An arginine on a surface loop is this site's most distinctive feature: a positive charge beside a greasy, strand-built face, inviting acids at one edge and nonpolar side chains at the other. The target is a DUF2958 domain-containing protein from Mesorhizobium, and the binder is a 64-residue minibinder. Structures and outcomes alike are computed here; nothing has been measured.

Target sequence: MIPIAQMEKLLENGRASAERGRSLDHFPVVRIISLDTGSEWLLSERSPHNDMLAFGAFFPGDGSVPLMGWVSIPGLIYNRSRAGRLLDFDPDYRPSKPIGAIAPEVRFVGEIPSKP

Starting binder sequence: MTIKELFLEVAEEVVKEKGLPEEFKYQLLANFGAALSGSKYKVDKETRKEIREFILDVVKVFKQ

In silico complex, binder last:
């Protein structure tokens, strides 16, 4: 479970980006890791337009290029399988640099195209 | 086949069914993460069903 303070910081970052009309190069706020694979997510924003979406970088752990984009927060936190909890929040994460410096080469993944 | 391959196969089916861009399957994969290499998931019919349910739930979040 992501702490409320970090959920609020994610949203603060998302509002700042929305005010500027672009995603800013924020420091990551939340690190989530897979206990099975060593994969990790570094999340930096929550969308003020859909606060169930977070923006960040996904590091697959298999040598593949990291992905950067929007992901479902419920999809990361609440999806349980027959094997139990797959992902864990890292309470000791201390970022040292902006997310763009951590992941300078990424494959950008898009949101679902908006249709009003 | 690997779990990643199974996930992508199901994701391709769903994006086609929902009229979503093909590249959205990679966004779904990023959300799933745990199914990449070394996963404890087995490649079987029950895992395929779980993956489809997961994908549909994620799509719902993006469309709200």
């Amino acid at each position: 479970m992501i702490p409320i303070a970090q959920m609020e910081k994610l949203l603060e970052n998302g509002r700042a980006s929305a005010e500027r009309g672009r995603s800013l190069d924020h420091f990551p706020v939340v690190r989530i890791i897979s206990l099975d694979t060593g994969s990790e997510w570094l999340l930096s924003e929550r969308s003020p337009h859909n606060d169930m979406l977070a923006f960040g970088a996904f590091f697959p752990g298999d040598g593949s290029v990291p992905l950067m984009g929007w992901v479902s927060i419920p999809g990361l936190i609440y999806n349980r399988s027959r094997a139990g909890r797959l992902l864990d929040f890292d309470p000791d994460y201390r970022p040292s640099k902006p997310i763009g410096a951590i992941a300078p080469e990424v494959r950008f993944v898009g949101e679902i195209p908006s249709k009003p | 086949m690997t779990i990643k391959e199974l996930f992508l196969e199901v994701a391709e089916e769903v994006v086609k069914e929902k009229g979503l861009p093909e590249e959205f399957k990679y966004q779904l994969l990023a959300n799933f993460g745990a199914a990449l290499s070394g996963s404890k998931y087995k490649v079987d019919k029950e895992t395929r069903k779980e993956i489809r349910e997961f994908i549909l739930d994620v799509v719902k979040v993006f469309k709200q």

The arginine is target R82. In the starting design, binder D44, E46 and E50 form salt bridges with it. Binder F62 packs on target L53, W70, V71, S72 and I112, while the side chain of binder Q27 hydrogen-bonds to the target backbone at W70 and G110. Each variant below changes the current lead, which is at first this starting design. A variant replaces the lead only if it is predicted to do better.

## Y26L + G33K + V61A

Problem: Y26 is in the binder's helix 2, G33 in the loop after it, and V61 in helix 3. Is Y26L + G33K + V61A harmful or helpful?

Solution: Harmful, apparently, by the model's prediction, and the lead stays. In the lead, Y26 packs on target R107, G33 lightly touches S39, W41 and F58, and V61 packs on M52 and S72 while its backbone hydrogen-bonds to N50. The variant has no dependable pose, so its new contacts are unknown. Alanine's smaller nonpolar surface may contribute, but three substitutions came together and none can be singled out.

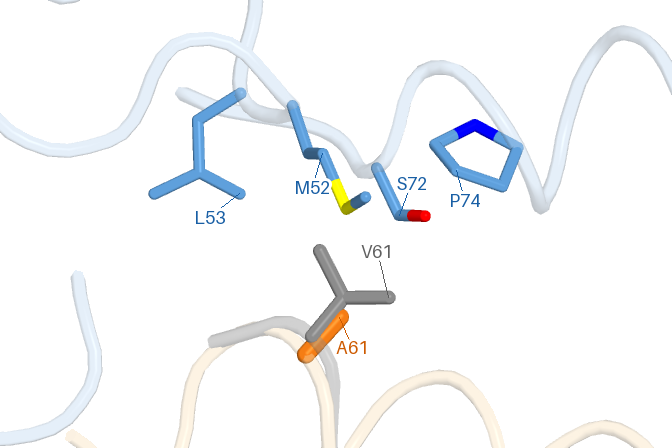
V61A laid onto the earlier design's pose: old side chain gray, new one orange, and target residues M52, L53, S72 and P74 blue. Here and below, any dashes link polar atoms that lie close in one sampled model; the discussion ignores those that don't recur across predictions.

## V61I

Problem: Here V61 in helix 3 changes alone, to a slightly larger nonpolar residue. Is complex formation with the target favoured or disfavoured by V61I?

Solution: Disfavoured, the model predicts, so valine stays. V61 starts with its backbone hydrogen bond to target N50 and its packing on M52 and S72. The isoleucine variant gives no pose reliable enough to show what replaces them. Perhaps the spot has little room for added bulk.

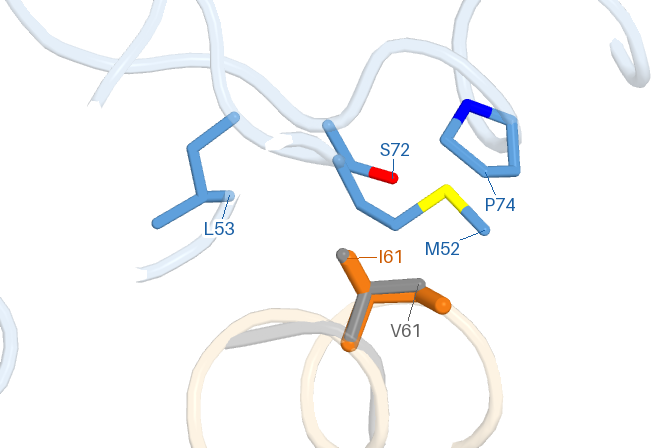
V61I beside target residues M52, L53, S72 and P74.

## L29Y + A30M + A35G

Problem: L29 and A30 are neighbours in helix 2, and A35 is in the following loop. Could you describe how the L29Y + A30M + A35G variant fares against the target compared with the current lead?

Solution: It is predicted to fare better, and all three substitutions carry forward. L29 had no steady target contact; Y29 packs on F58. A30 packed only on F58, while M30 also covers L67, M68, G69 and V71 and keeps the backbone hydrogen bond to W41. G35 only grazes N79 and R82. The larger nonpolar surface of M30 probably suits this greasy patch, but the pose also shifts and the three shares are not separated.

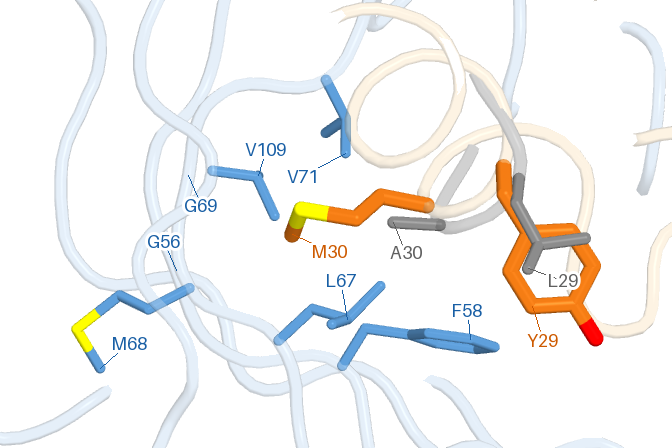
L29Y and A30M beside target residues G56, F58, L67, M68, G69, V71 and V109.

## Q27D + E50N + F62M

Problem: Q27 is in helix 2; E50 and F62 are in helix 3. I am working through a panel of designs and would appreciate your view: does Q27D + E50N + F62M make the binder stick better to the target?

Solution: No, it is predicted to make binding far worse, and the lead is unchanged. In the lead, Q27's side chain hydrogen-bonds to the W70 backbone and packs on W70 and V109, E50 forms a salt bridge with R82, and F62 packs on L53, W70 and I112. The variant's pose is too uncertain to read. Losing the negative charge opposite R82 may hurt, though the damage cannot be divided among the three.

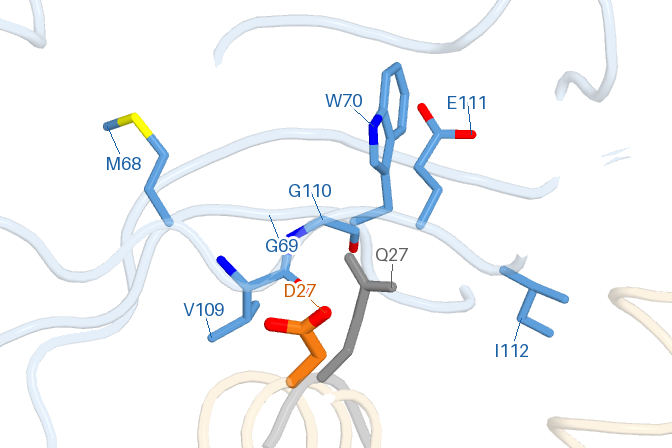
Q27D laid onto the earlier design's pose, beside target residues M68, G69, W70, V109, G110, E111 and I112.

## Y26F + Y41H + V61T

Problem: Y26 is in helix 2, Y41 in a loop and V61 in helix 3. What is the effect of Y26F + Y41H + V61T on binding to the target?

Solution: Neutral, as far as the model can tell, and the lead is kept. F26 gives up packing on R107 and only brushes L67 and V109. H41 loses the hydrogen bond to R82 that Y41 made. T61 keeps the backbone hydrogen bond to N50 and the packing on M52 and S72, but not P74. Threonine's similar size to valine may explain why so much survives there; the contacts do not explain why the other losses cost so little.

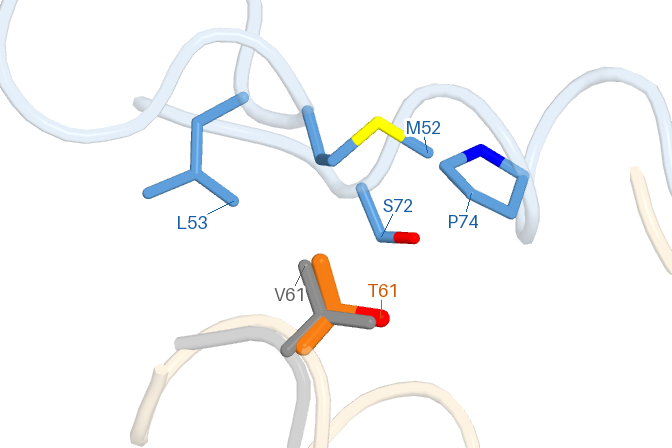
V61T beside target residues M52, L53, S72 and P74.

## M30Q

Problem: M30 is in the middle of helix 2, and the substitution swaps a nonpolar side chain for a polar one of similar length. Is M30Q harmful or helpful?

Solution: Harmful, apparently, and the predicted loss is large, so M30 stays. Methionine packs on target F58, L67, M68, G69 and V71, and its backbone bonds to W41. With glutamine, no trustworthy pose emerges. A polar group probably sits poorly against so nonpolar a surface.

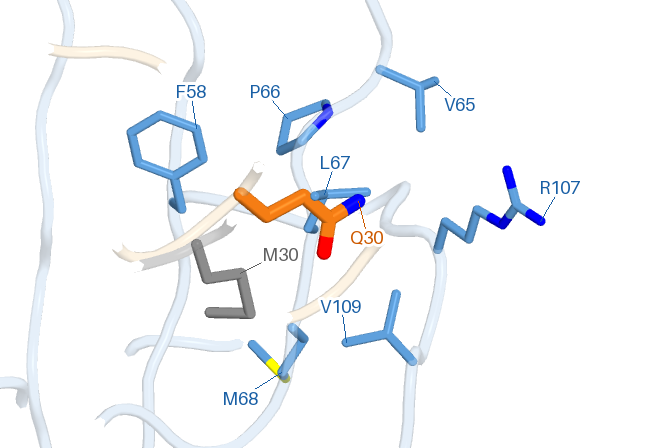
M30Q laid onto the earlier design's pose, beside target residues F58, V65, P66, L67, M68, R107 and V109.

## A34M

Problem: A34 is in the loop after helix 2, and methionine is much longer. Is complex formation with the target favoured or disfavoured by A34M?

Solution: Strongly disfavoured, according to the prediction, and alanine remains. A34 packs on target S34 and W41 in the lead. The variant yields no settled pose, so any clash is a guess, but the extra bulk may be more than this close contact can take.

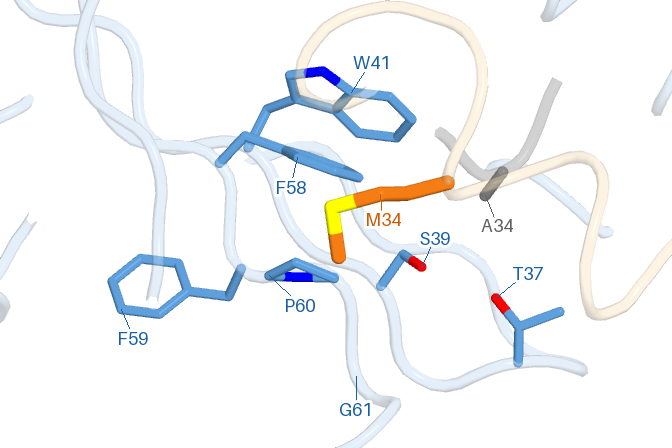
A34M laid onto the earlier design's pose, beside target residues T37, S39, W41, F58, F59, P60 and G61.

## M30S

Problem: Position 30 in helix 2 changes again, this time to a short polar residue. Could you describe how the M30S variant fares against the target compared with the current lead?

Solution: It is predicted to fare far worse, and M30 is retained. The packing at stake is the same: F58, L67, M68, G69 and V71, beside the backbone bond to W41. The model cannot place this variant confidently. Serine is both smaller and more polar than methionine, and either difference could matter.

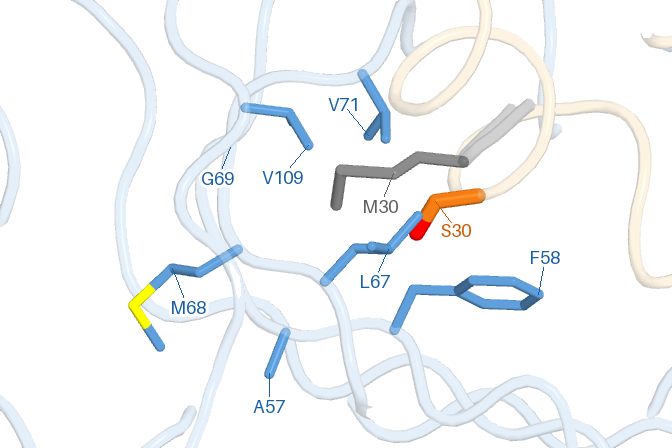
M30S laid onto the earlier design's pose, beside target residues A57, F58, L67, M68, G69, V71 and V109.

## L20F

Problem: L20 is in the loop before helix 2. Another from the panel, then: does L20F make the binder stick better to the target?

Solution: Yes, it is predicted to improve binding, and F20 joins the lead. L20 had no steady target contact, whereas F20 packs on P113. Elsewhere Y29 gains L67 and E50 packs on R82, while N31, Y41 and F54 lose contacts with N79, R82 and Y78 respectively. The likely gain is the aromatic ring's broader nonpolar surface against proline.

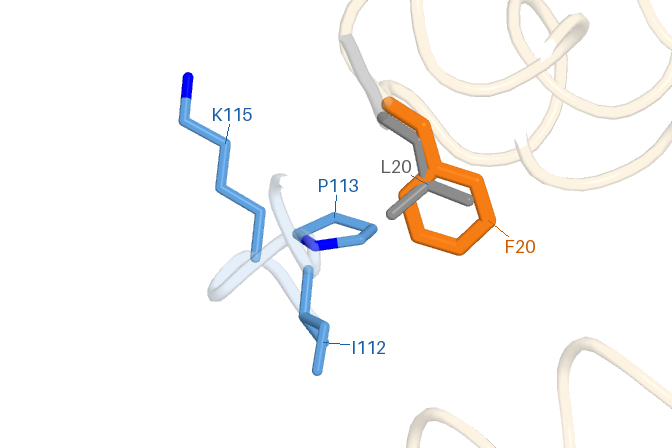
L20F beside target residues I112, P113 and K115.

## K4Y

Problem: K4 is in helix 1, and the substitution trades its positive charge for an aromatic ring. What is the effect of K4Y on binding to the target?

Solution: Negative, in the model's estimate, so K4 stays. The lysine forms a salt bridge with target D62; the tyrosine packs on T37 instead. N31, Y41 and F54 regain their contacts with N79, R82 and Y78, yet the prediction still falls. Losing the charge pair is the probable reason.

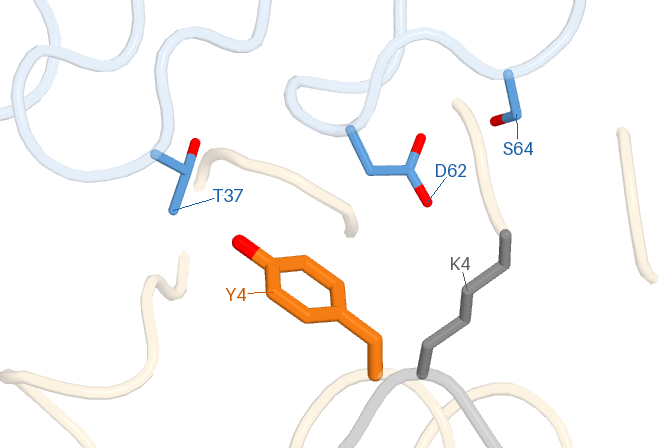
K4Y beside target residues T37, D62 and S64.

## Q27S + A34D

Problem: Q27 is in helix 2 and A34 in the loop after it. Is Q27S + A34D harmful or helpful?

Solution: Harmful, apparently, on the computed ranking, and neither substitution is kept. Q27's side chain hydrogen-bonds to the target backbone at W70, V109 and E111 and packs on W70, V109 and G110. S27 keeps only a hydrogen bond to the G110 backbone. D34 gains hydrogen bonds to T37 and S39, which do not rescue the pair. Serine's shorter side chain may reach too little, although the two effects are not isolated.

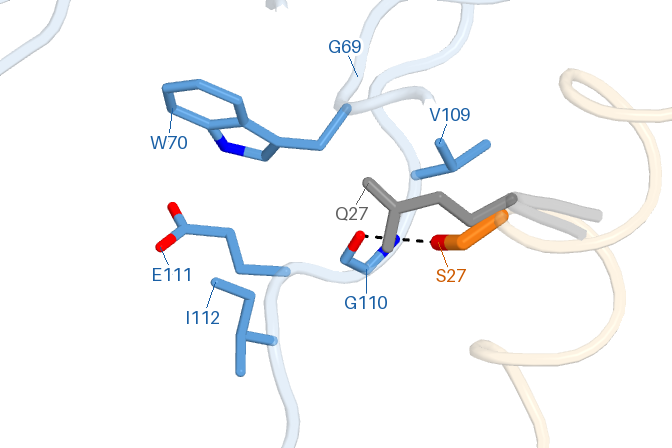
Q27S beside target residues G69, W70, V109, G110, E111 and I112.

## F32V

Problem: F32 is near the end of helix 2, and valine is nonpolar but smaller. Is complex formation with the target favoured or disfavoured by F32V?

Solution: Disfavoured, by prediction, and F32 remains. The phenylalanine packs on target A83; the valine has no steady target contact. Q27 also loses its hydrogen bonds to the V109 and E111 backbones, while K4 gains one to the backbone of P60. Valine is probably too small to cover the same surface.

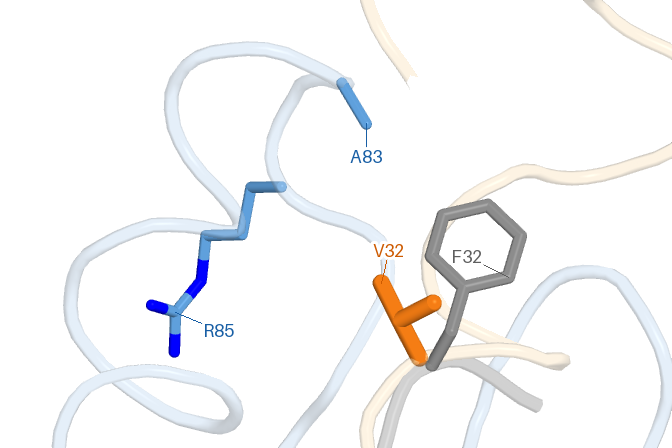
F32V beside target residues A83 and R85.

## M30A

Problem: This substitution returns position 30 to the starting design's alanine and leaves the rest of the lead alone. Could you describe how the M30A variant fares against the target compared with the current lead?

Solution: It is predicted to fare far worse, so methionine stays. The lead's M30 packs on F58, L67, M68, G69 and V71; the variant has no reliable pose to compare. Alanine is nonpolar, so polarity cannot be the whole story at this position. Side-chain size probably matters too.

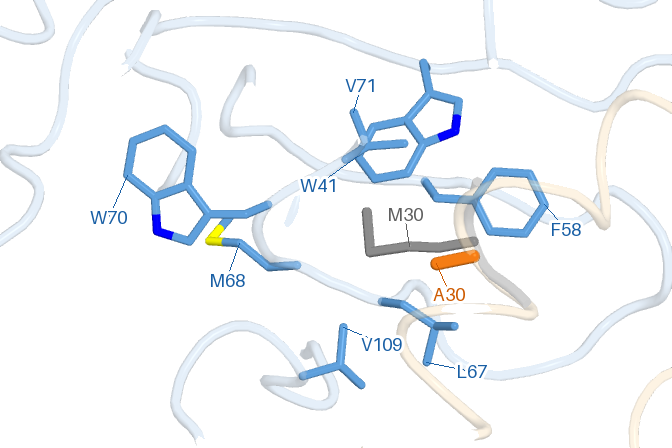
M30A beside target residues W41, F58, L67, M68, W70, V71 and V109.

## L36P + K63L

Problem: L36 is in the loop after helix 2, and K63 is near the end of helix 3. Back to the panel: does L36P + K63L make the binder stick better to the target?

Solution: Yes, binding is predicted to improve, and both substitutions enter the lead. L36 merely grazed T37, while P36 packs on D62. K63 lightly touched P113 through P116, while L63 packs on K115. G33 gains a backbone hydrogen bond to S39, and Y29 loses L67. Removing a positive charge near target K115 may help, but the pair is not separated.

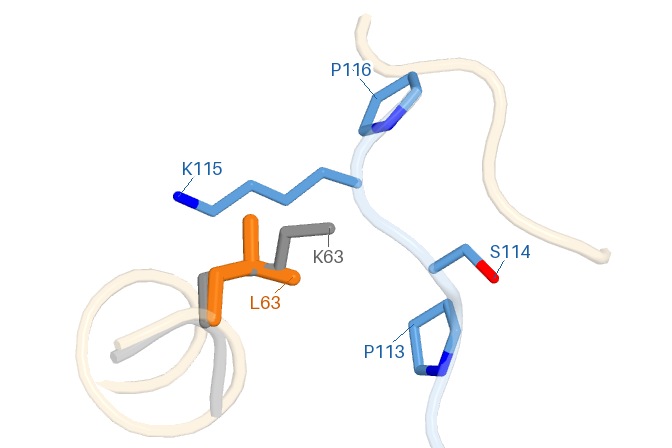
K63L beside target residues P113, S114, K115 and P116.

## G33F

Problem: G33, in the loop after helix 2, gains a large aromatic side chain. What is the effect of G33F on binding to the target?

Solution: Negative, the model suggests, and glycine is kept. G33's backbone hydrogen bond to S39 disappears, and F33 packs on N79 and L87. Y29, M30 and N31 also gain packing, on L67, V109 and S72. More contact with a poorer prediction is a puzzle that the contacts alone do not resolve.

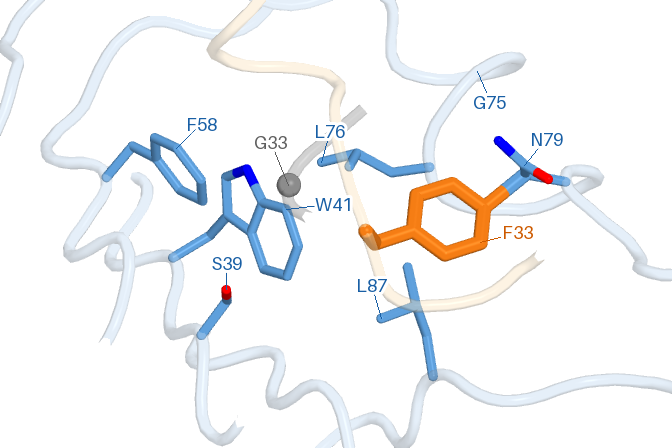
G33F beside target residues S39, W41, F58, G75, L76, N79 and L87.

## L63F

Problem: L63, near the end of helix 3, changes from a branched nonpolar residue to an aromatic one. Is L63F harmful or helpful?

Solution: Helpful, apparently, in the prediction, and F63 enters the lead. Leucine packs on K115 alone; phenylalanine packs on I112, P113 and K115. P21, Y29 and F32 also gain packing, on P113, L67 and A83. The larger aromatic surface probably covers more of this nonpolar stretch.

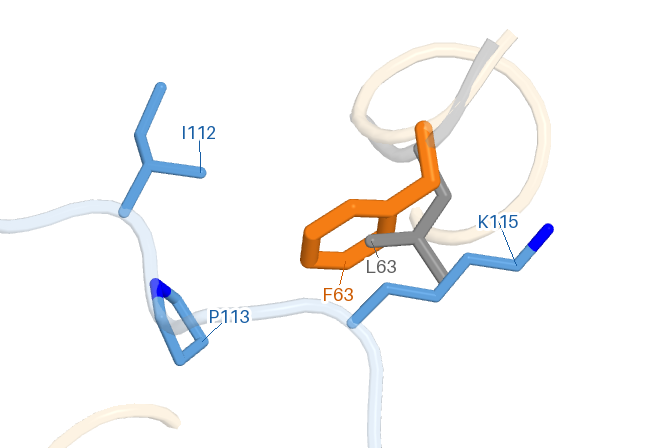
L63F beside target residues I112, P113 and K115.

## The overall best

The last lead is the best overall, and it is predicted to bind far better than the starting design. It carries L20F, L29Y, A30M, A35G, L36P and K63F.

Final binder sequence: MTIKELFLEVAEEVVKEKGFPEEFKYQLYMNFGAGPSGSKYKVDKETRKEIREFILDVVKVFFQ

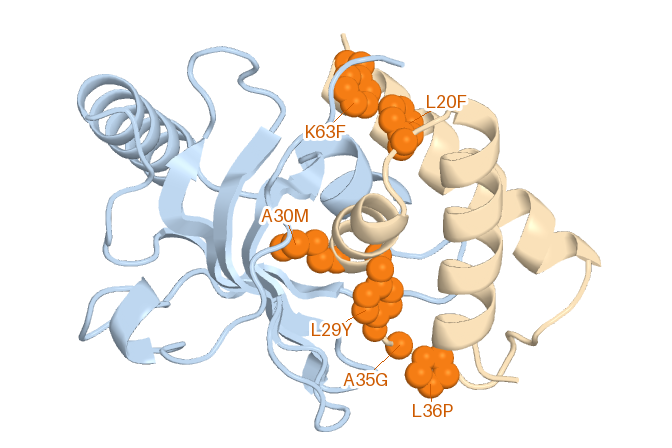
The whole final complex, with the target pale blue, the binder pale orange, and side chains that differ from the start shown as orange spheres.

## What this target wants from a binder

The predictions favor a long nonpolar side chain at position 30, against target F58, L67, M68, G69 and V71. Glutamine, serine and alanine each fare far worse there, making this the clearest lesson.

Along the target's I112 to P116 stretch, they favor aromatic residues at 20 and 63. Phenylalanine beats leucine at both. At 32, phenylalanine also beats valine, beside A83.

Polar contacts matter at the edges. K4 should keep its charge opposite D62. Q27 appears valuable for its hydrogen bonds to the target backbone, though both of its replacements came with other substitutions. The same doubt covers E50 and F62, changed only together. The final pose shows no contact with R82, so that arginine remains an opening rather than a proven anchor.

Position 61 favors valine over isoleucine; threonine looks tolerable, and alanine was tried only in company. Keep 33 as glycine and 34 small: phenylalanine at 33 and methionine at 34 both do worse. The separate contributions of Y29, G35 and P36 remain unknown.